Q: The target is adenosylcobinamide kinase: MKVLVTGGVRSGKSMHAEALLAPYDEVTYVAPGPVRDDADWAARVAAHQARRPVSWTTLETGDLVHALRRPGPVLVDCLGTWLTRFVDDAAMWDARVEDVGAYVEEEVDAAVRSMGDDVVLVTNEVGFGVVPEHRSGRVFRDLLGTVNQRFAAACDEVHLVVAGRVLKL

The starting binder is a nanobody, numbered sequentially along its chain: QWQLVESGGGLVQAGGSLRLSCTASGFTGPFRRMGWYRQTAGNEREWVAFISLEGFTIYADSVKGRFTISRDNAKNTVYLQMNSLKPEDTAVYYCAAVDGYRSLNSWGQGTPVTVSS

This is the structural model for those sequences.
């Protein structure tokens, strides 16, 4: 089963996503966001990993295609941090929205084609918030909306998490 | 270890043409996505063109219709054909494995292009 889990910051979406895969002994947990080289970051990553079952494997990679081809269940947390890294690595924040959109959509299409049977994708809902003042924030909001729609179309279910409560869409 | 090596830069008059090449060595290819960037002094690197393994291409607006990206997967080589060059195309051009996921810091050394009026 393929599930997209969306919601706001601190909505409980990560806990819900982990609970969906809790019956499995072996899960690949994908942390696709930027990697920082400082002690505070390392401590937060270690604390987060300590909360997951020891049998789960953590994969720190921005390569969703590679990550989603792994055998067994995959949990990606989250598509928002993946998108930040993907555009950062390409230095495309100042490109036209149409061009960075085409760039992102091609990788999303490849990632969708790589999804196995049991996949949970965590993302952020961006359409209900304040419009960002900075251009890069506006570009991110537009791109993540498209990313969310493309992945949702390929999933069996979409779950919206609000204040720890789950609405299946 | 693998490396990206750019070549083909030089001095050319406005209206002229150059063909840049970038060859990946030391890695069994091909990379899923390769691209060209350029950088002028005092500015950040800007995207120029990308090409996917399947041949999907996109171009920055400033170069559309003048530049053509292509690739030869058997040679692990990506090309940038630059026609109708303008003085504002003057930059150091970099090849990259732009998705970066298989190899971090996937930039070449750069090849300078100077377009005189």
């Amino acid at each position: 089963m393929k599930v997209l889990v969306t919601g706001g910051v601190r909505s409980g979406k990560s806990m819900h996503a982990e609970a969906l895969l809790a019956p499995y002994d072996e899960v690949t947990y994908v942390a696709p966001g930027p990697v920082r080289d400082d002690a505070d970051w390392a401590a937060r990553v270690a604390a987060h990993q300590a909360r997951r079952p020891v049998s789960w494997t953590t994969l720190e990679t921005g390569d969703l295609v590679h990550a989603l081809r792994r055998p067994g269940p995959v949990l990606v947390d989250c598509l928002g941090t993946w998108l930040t890294r993907f555009v950062d690595d390409a230095a495309m924040w100042d490109a036209r929205v149409e061009d960075v959109g085409a760039y992102v959509e091609e990788e999303v299409d490849a990632a969708v084609r790589s999804m196995g049977d049991d996949v949970v994708l965590v993302t952020n809902e961006v359409g209900f918030g304040v419009v960002p003042e900075h251009r890069s924030g506006r570009v991110f909001r537009d791109l993540l909306g498209t990313v969310n729609q493309r992945f949702a179309a390929a999933c069996d279910e979409v779950h919206l998490v609000v204040a720890g409560r789950v609405l299946k869409l | 270890q693998w490396q990206l090596v750019e070549s083909g830069g030089g001095l050319v008059q406005a209206g002229g043409s150059l063909r840049l090449s970038c060859t990946a060595s030391g890695f069994t290819g091909p990379f899923r996505r390769m691209g060209w960037y350029r950088q002028t002094a005092g500015n950040e690197r800007e995207w120029v063109a990308f090409i996917s393994l399947e041949g999907f291409t996109i171009y920055a607006d400033s170069v559309k219709g003048r530049f053509t990206i292509s690739r030869d997967n058997a040679k692990n080589t990506v090309y940038l054909q630059m026609n109708s060059l303008k003085p504002e195309d003057t930059a150091v051009y970099y090849c990259a494995a732009v998705d970066g996921y298989r190899s971090l810091n996937s930039w070449g050394q750069g090849t300078p292009v100077t377009v005189s009026s």

A: All structures and effects on binding discussed here are computed, not measured.

Q: Should changing the binder's phenylalanine 50 to tryptophan and leucine 104 to tryptophan be avoided?

A: Yes, predicted binding drops. Phe50, in the CDR2 loop, rests against target Met92 and Tyr103, while Leu104 in CDR3 has no steady partner. The new design cannot be placed reliably on the target, so its contacts are unknown, but tryptophan may fit poorly where the phenyl ring sat.

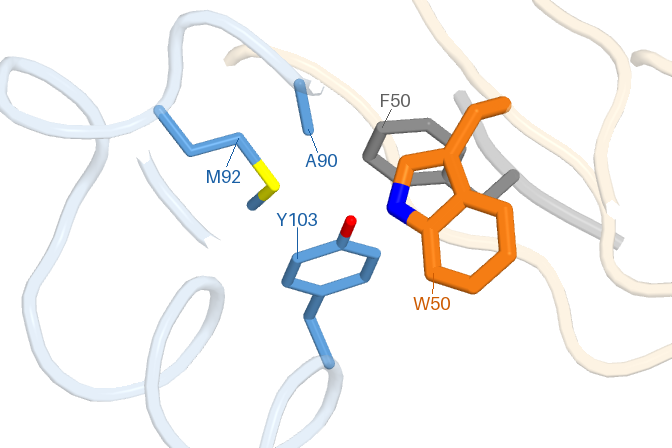
Phenylalanine 50 (gray) to tryptophan (orange), with target Ala90, Met92 and Tyr103 in blue. Dashes in these pictures mark polar contacts in a single prediction; a bond that most other predictions lack is treated as absent in the text.

Q: With arginine 33 to glutamate, tyrosine 59 to asparagine and leucine 104 to glutamine, would the starting binder hold on more firmly?

A: No, less firmly, the prediction says. Arg33 in CDR1 lies against target Tyr103 and forms a salt bridge with Glu107; binder Tyr59 only grazes target Asp99. No dependable pose emerges. Glutamate could repel Glu107, though the three changes cannot be separated.

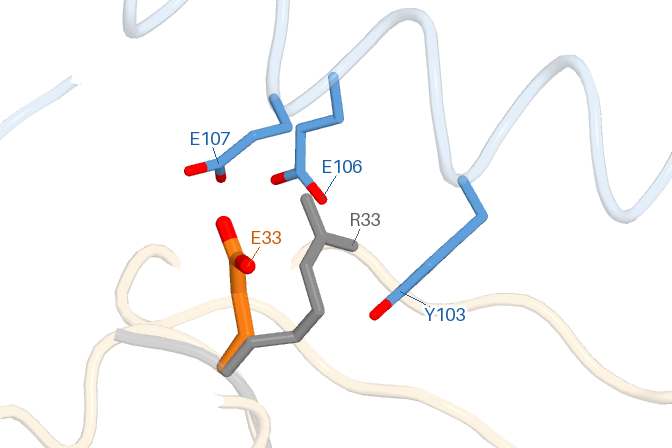
Arginine 33 to glutamate, overlaid on the earlier pose beside target Tyr103, Glu106 and Glu107.

Q: Do arginine 33 to histidine, phenylalanine 56 to aspartate and tyrosine 101 to arginine make a stronger binder or a weaker one?

A: A weaker one, as modelled, with an uncertain placement. Histidine is mostly neutral and probably gives up the salt bridge. Phe56 in CDR2 leans on target Glu106, an unfavorable neighbor for aspartate. Binder Tyr101 has no stable contact to lose.

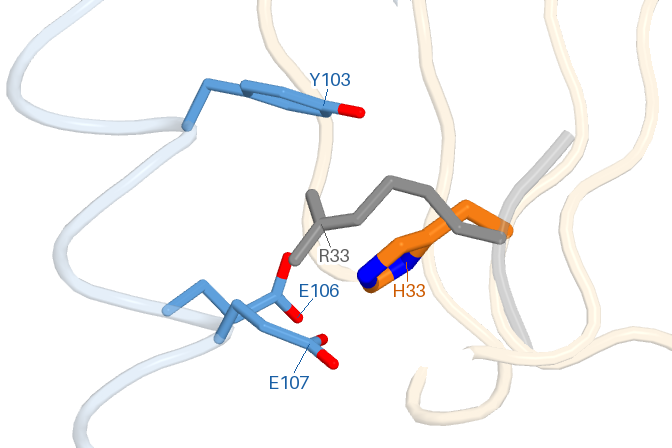
Arginine 33 to histidine, overlaid on the earlier pose near target Tyr103 and Glu107.

Q: Would serine 52 to lysine with leucine 104 to arginine be a step backward?

A: Yes, computed binding worsens. Ser52 in CDR2 just brushes target Glu106, and neither new side chain can be located with confidence. Adding positive charge is apparently not enough, even against this acidic surface.

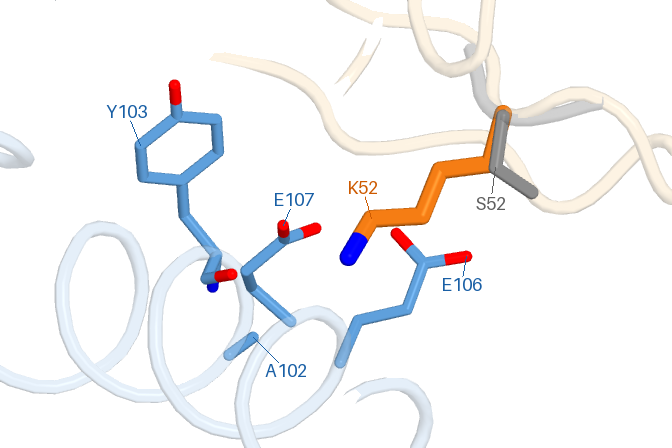
Serine 52 to lysine, overlaid on the earlier pose near target Glu106 and Glu107.

Q: Are glycine 29 to phenylalanine and leucine 53 to proline likely to hurt the interaction?

A: Yes, they are predicted to hurt it. Neither original residue touches the target steadily and the new pose is unresolved, so contacts do not explain this. Losing a flexible glycine in CDR1 or adding a rigid proline in CDR2 might distort the loops.

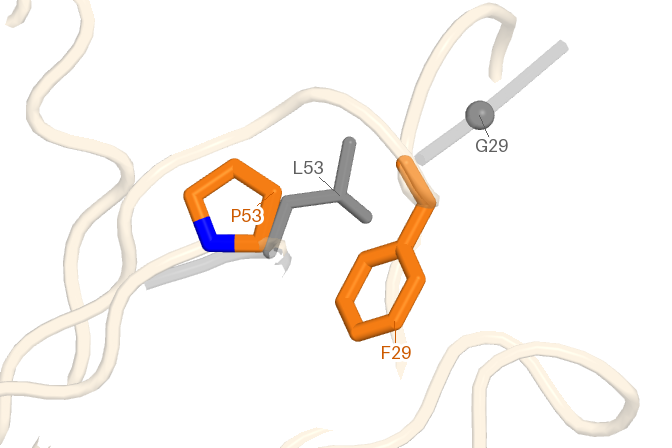
Glycine 29 to phenylalanine and leucine 53 to proline, overlaid on the earlier pose.

Q: Do arginine 33 to serine and tyrosine 101 to phenylalanine damage the interface?

A: Yes, binding is expected to suffer. There is no trustworthy pose, but serine is short and uncharged, so it cannot replace arginine's salt bridge to target Glu107. The CDR3 change removes only a hydroxyl from a side chain without a regular partner.

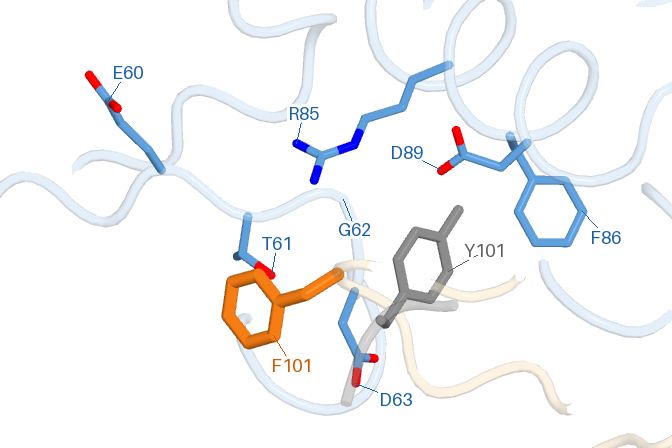
Tyrosine 101 to phenylalanine, overlaid on the earlier pose near target Thr61, Asp63, Arg85 and Asp89.

Q: Should arginine 33 to histidine with tyrosine 101 to alanine be avoided?

A: Yes, this pair lowers predicted binding, and the starting design remains the baseline. The new contacts are unclear. Losing the charge facing target Glu107 is again a plausible cause, and the alanine's own effect cannot be read from this design.

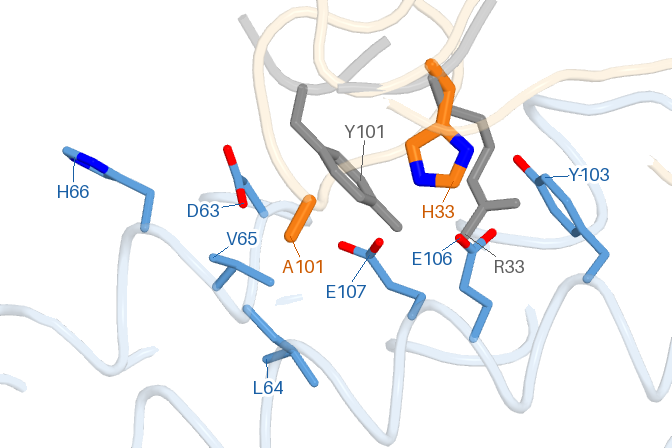
Arginine 33 to histidine and tyrosine 101 to alanine, overlaid on the earlier pose near target Asp63, Tyr103 and Glu107.

Q: Would the binder grip more firmly with isoleucine 58 to phenylalanine and aspartate 99 to valine?

A: No, its modelled grip weakens. Ile58 in CDR2 sits against target Tyr103, whereas the binder's Asp99, in CDR3, makes no lasting contact. The design finds no convincing pose; perhaps a flat ring fits beside Tyr103 less well than a branched aliphatic chain.

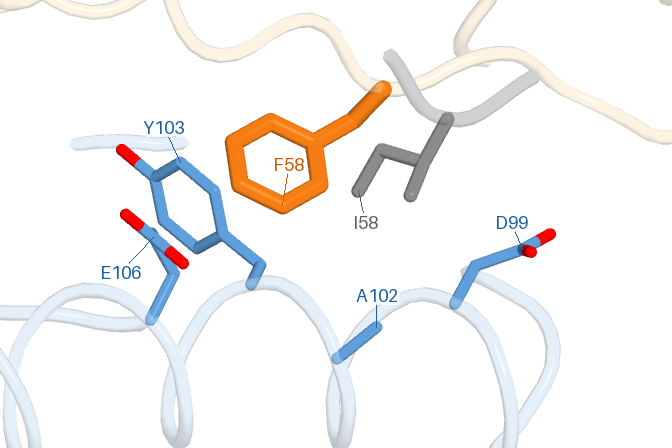
Isoleucine 58 to phenylalanine, with target Asp99, Ala102, Tyr103 and Glu106.

Q: Which describes valine 98 to isoleucine with tyrosine 101 to alanine: stronger than the baseline, or weaker?

A: Stronger, by prediction, so both CDR3 changes enter the baseline. Val98 only skims target Asp89, Ala90 and Tyr103, while isoleucine, one carbon larger, packs against Asp89 and Ala90. Ala101 lightly touches target Thr61 and Asp63, and binder Arg102 gains a backbone hydrogen bond to target Arg85. Filling a small gap and removing a bulky ring may together seat the loop better.

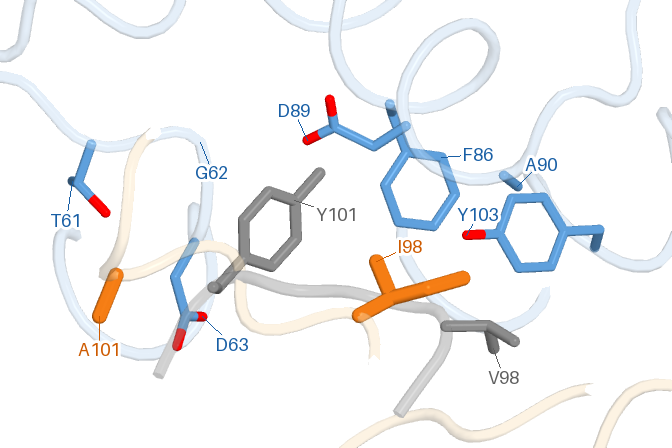
Valine 98 to isoleucine and tyrosine 101 to alanine, with target Thr61, Asp63, Asp89 and Ala90.

Q: Would arginine 32 to histidine, arginine 33 to phenylalanine and phenylalanine 50 to tyrosine set this baseline back?

A: Yes, computed binding falls sharply. Both arginines pair with target Glu107, with Arg32 also against target Val65 and Arg33 against Phe86 and Tyr103. No reliable pose remains. Removing both charges probably leaves Glu107 unpaired, and the added hydroxyl at 50 may disturb packing with target Tyr103.

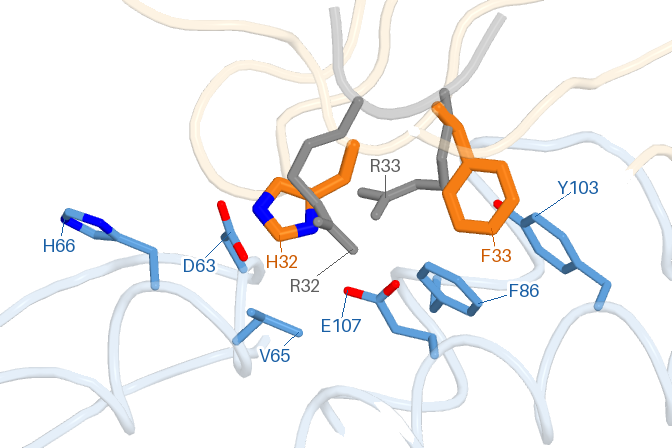
Arginine 32 to histidine and arginine 33 to phenylalanine, with target Val65, Phe86, Tyr103 and Glu107.

Q: Is isoleucine 58 to tyrosine with tyrosine 59 to arginine likely to hurt?

A: Yes, weaker binding is expected. The new arrangement is uncertain, but another aromatic ring replaces the isoleucine against target Tyr103, again suggesting a poor fit. Any attraction between Arg59 and target Asp99 does not appear to compensate.

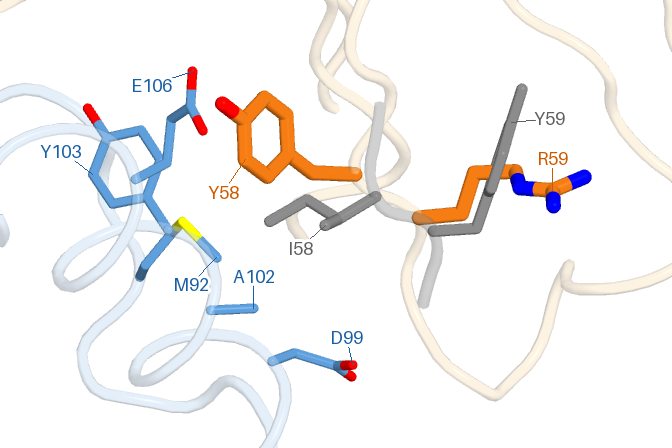
Isoleucine 58 to tyrosine and tyrosine 59 to arginine, overlaid on the earlier pose near target Asp99 and Tyr103.

Q: Do phenylalanine 50 to histidine and phenylalanine 56 to tyrosine damage the interface?

A: Yes, predicted binding suffers badly. In the baseline, Phe50 meets target Tyr103, and Phe56 covers target Ala102 and Glu106. Both replacements are more polar, which could weaken this hydrophobic packing, although no clear pose shows how.

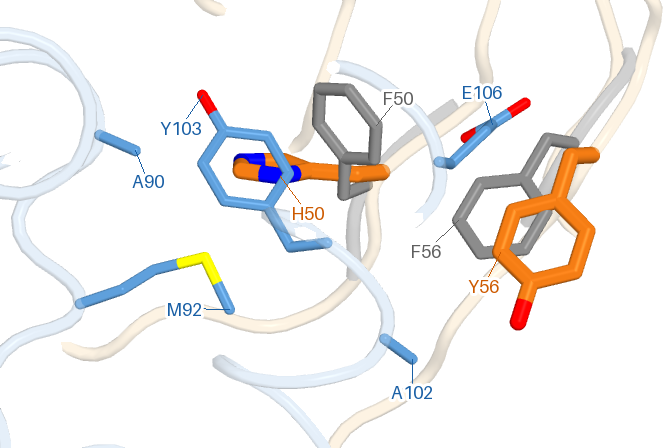
Phenylalanine 50 to histidine and phenylalanine 56 to tyrosine, with target Met92, Ala102, Tyr103 and Glu106.

Q: Should arginine 33 to valine with phenylalanine 50 to valine be avoided?

A: Yes, modelled binding drops steeply, and the binder's placement becomes doubtful. Both original side chains press on target Tyr103. Valines are probably too short to do so, and neither offers a charge to target Glu107.

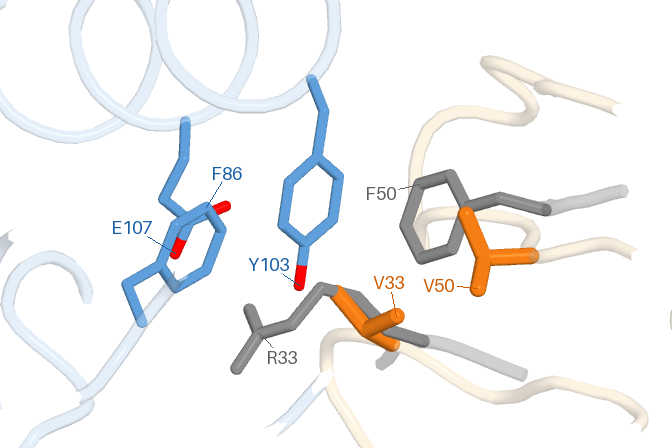
Arginine 33 to valine and phenylalanine 50 to valine, with target Phe86, Tyr103 and Glu107.

Q: With arginine 33 to histidine and glycine 100 to serine, would the binder hold on more firmly?

A: No, far less firmly, according to the prediction. Gly100 in CDR3 hydrogen bonds through its backbone to target Thr61 and to the backbones of Gly62 and Asp63. The new contacts cannot be assigned, but a side chain could obstruct that close approach, on top of the charge lost at 33.

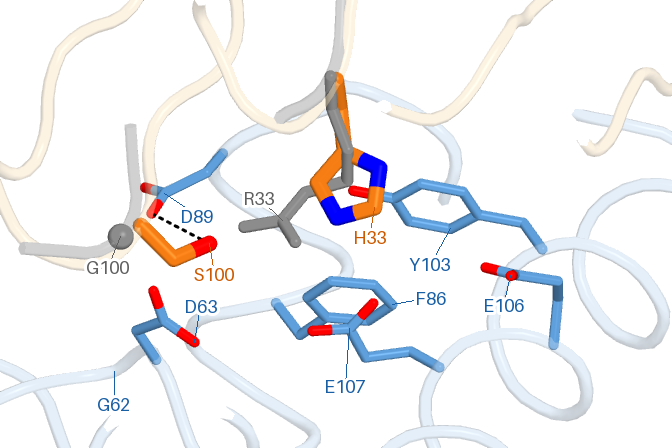
Glycine 100 to serine and arginine 33 to histidine, with target Gly62, Asp63, Tyr103 and Glu107.

Q: Do arginine 32 to histidine, isoleucine 98 to leucine and glycine 100 to asparagine give a stronger binder or a weaker one?

A: A much weaker one, as computed, with no settled pose. The changes put three things at risk: Arg32's salt bridge to target Glu107, Ile98's fit against target Asp89 and Ala90, and Gly100's backbone bonds. Crowding at 100 would fit the serine result too, but neither design isolates it.

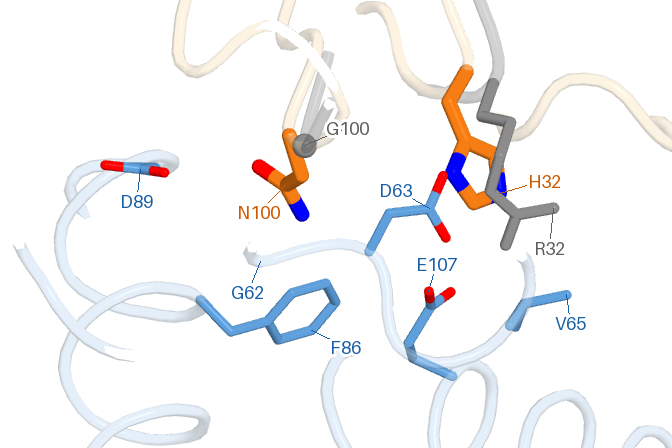
Glycine 100 to asparagine and arginine 32 to histidine, with target Gly62, Asp63, Val65 and Glu107.

Q: Would phenylalanine 56 to tryptophan, isoleucine 58 to leucine and asparagine 105 to threonine be a step backward?

A: No, a predicted step forward, and all three join the baseline. Trp56 keeps target Ala102 and Glu106 and adds Tyr103, while Leu58 keeps Tyr103 and adds Ala102. Thr105 in CDR3 hydrogen bonds to the backbone of target Asp89, as asparagine does.

Elsewhere, binder Ala101 gains a backbone hydrogen bond to target Arg85, and binder Ser103 touches Arg85 and bonds to Asp89. Binder Glu54 no longer sits near the like charge of target Glu106, though Trp47 loses target Ala95 and Gly100 loses target Thr61. Broader coverage of the helix around Tyr103 may help, but no single change can take the credit.

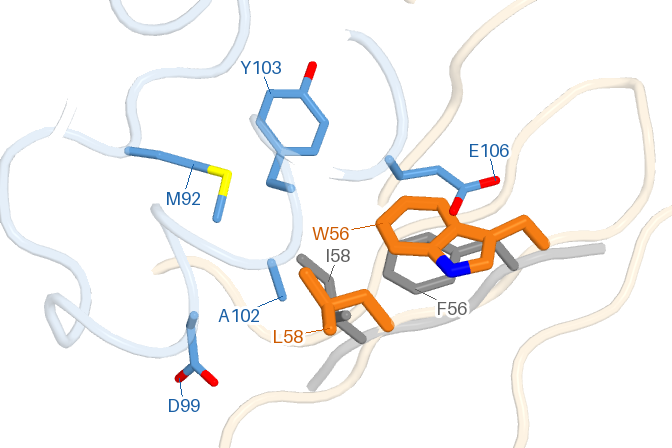
Phenylalanine 56 to tryptophan and isoleucine 58 to leucine, with target Ala102, Tyr103 and Glu106.

Q: Are arginine 32 to histidine and arginine 33 to lysine likely to hurt the interaction?

A: No, they are predicted to help, and both are kept. In this baseline, Arg32 forms salt bridges with target Asp63 and Glu107, while Arg33 only packs against target Phe86 and Tyr103. Afterward, His32 scarcely reaches Asp63, but Lys33 takes over the bridge to Glu107 and both rests on and hydrogen bonds to Tyr103. Unlike the other replacements at 33, lysine keeps a full positive charge, which may make Arg32 dispensable.

Binder Leu58 also reaches target Glu106, and binder Asp61 gains a backbone hydrogen bond to target Asp99. Trp56 loses its contact with target Ala102, as does Ser103 with target Arg85.

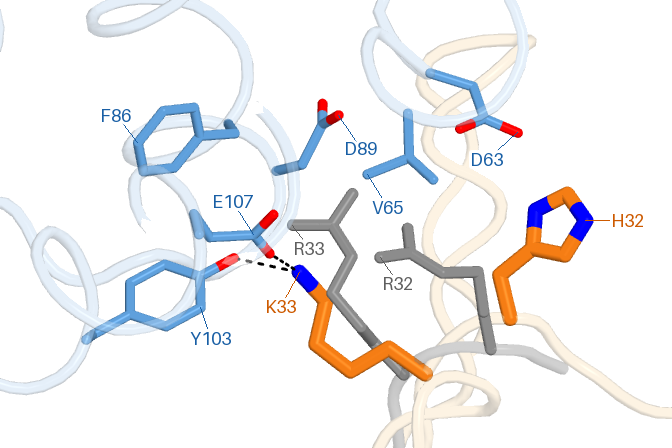
Arginine 33 to lysine and arginine 32 to histidine, with target Asp63, Phe86, Tyr103 and Glu107.

Q: Which design is best overall?

A: This last one, carrying His32, Lys33, Trp56, Leu58, Ile98, Ala101 and Thr105. It is predicted to bind far better than the start, with moderate confidence in the modelled interface.

Its sequence is: QWQLVESGGGLVQAGGSLRLSCTASGFTGPFHKMGWYRQTAGNEREWVAFISLEGWTLYADSVKGRFTISRDNAKNTVYLQMNSLKPEDTAVYYCAAIDGARSLTSWGQGTPVTVSS

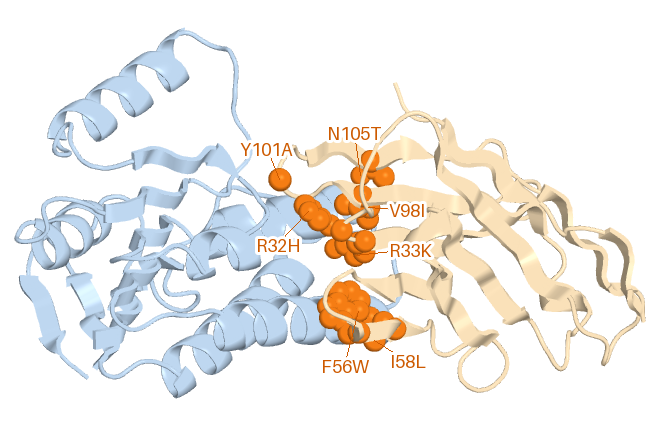
The whole final complex, with the target pale blue, the binder pale orange and the changed side chains as orange spheres.

Q: What does this target want from a binder?

A: The predictions favor a binder that surrounds target Tyr103 and pairs a positive charge with nearby Glu107. That means lysine at binder position 33, phenylalanine at 50, a broad hydrophobic ring such as tryptophan at 56, and aliphatic leucine at 58.

In CDR3, they favor isoleucine at 98 against target Asp89 and Ala90, glycine at 100 for backbone pairing with target Gly62, small alanine at 101 beside target Arg85, and polar Ser103 and Thr105 bonding to Asp89. The binder's framework adds Tyr37, bonded to the backbone of target Ala90, and Trp47, against target Met92 and Asp99.

They disfavor designs that lose the positive charge at 33, replace Phe50 or Gly100, put aspartate at 56 or place an aromatic ring at 58. Extra positive charges at the margins bring no predicted gain in the combinations tried. Because every design combines changes, each of these preferences is an inference.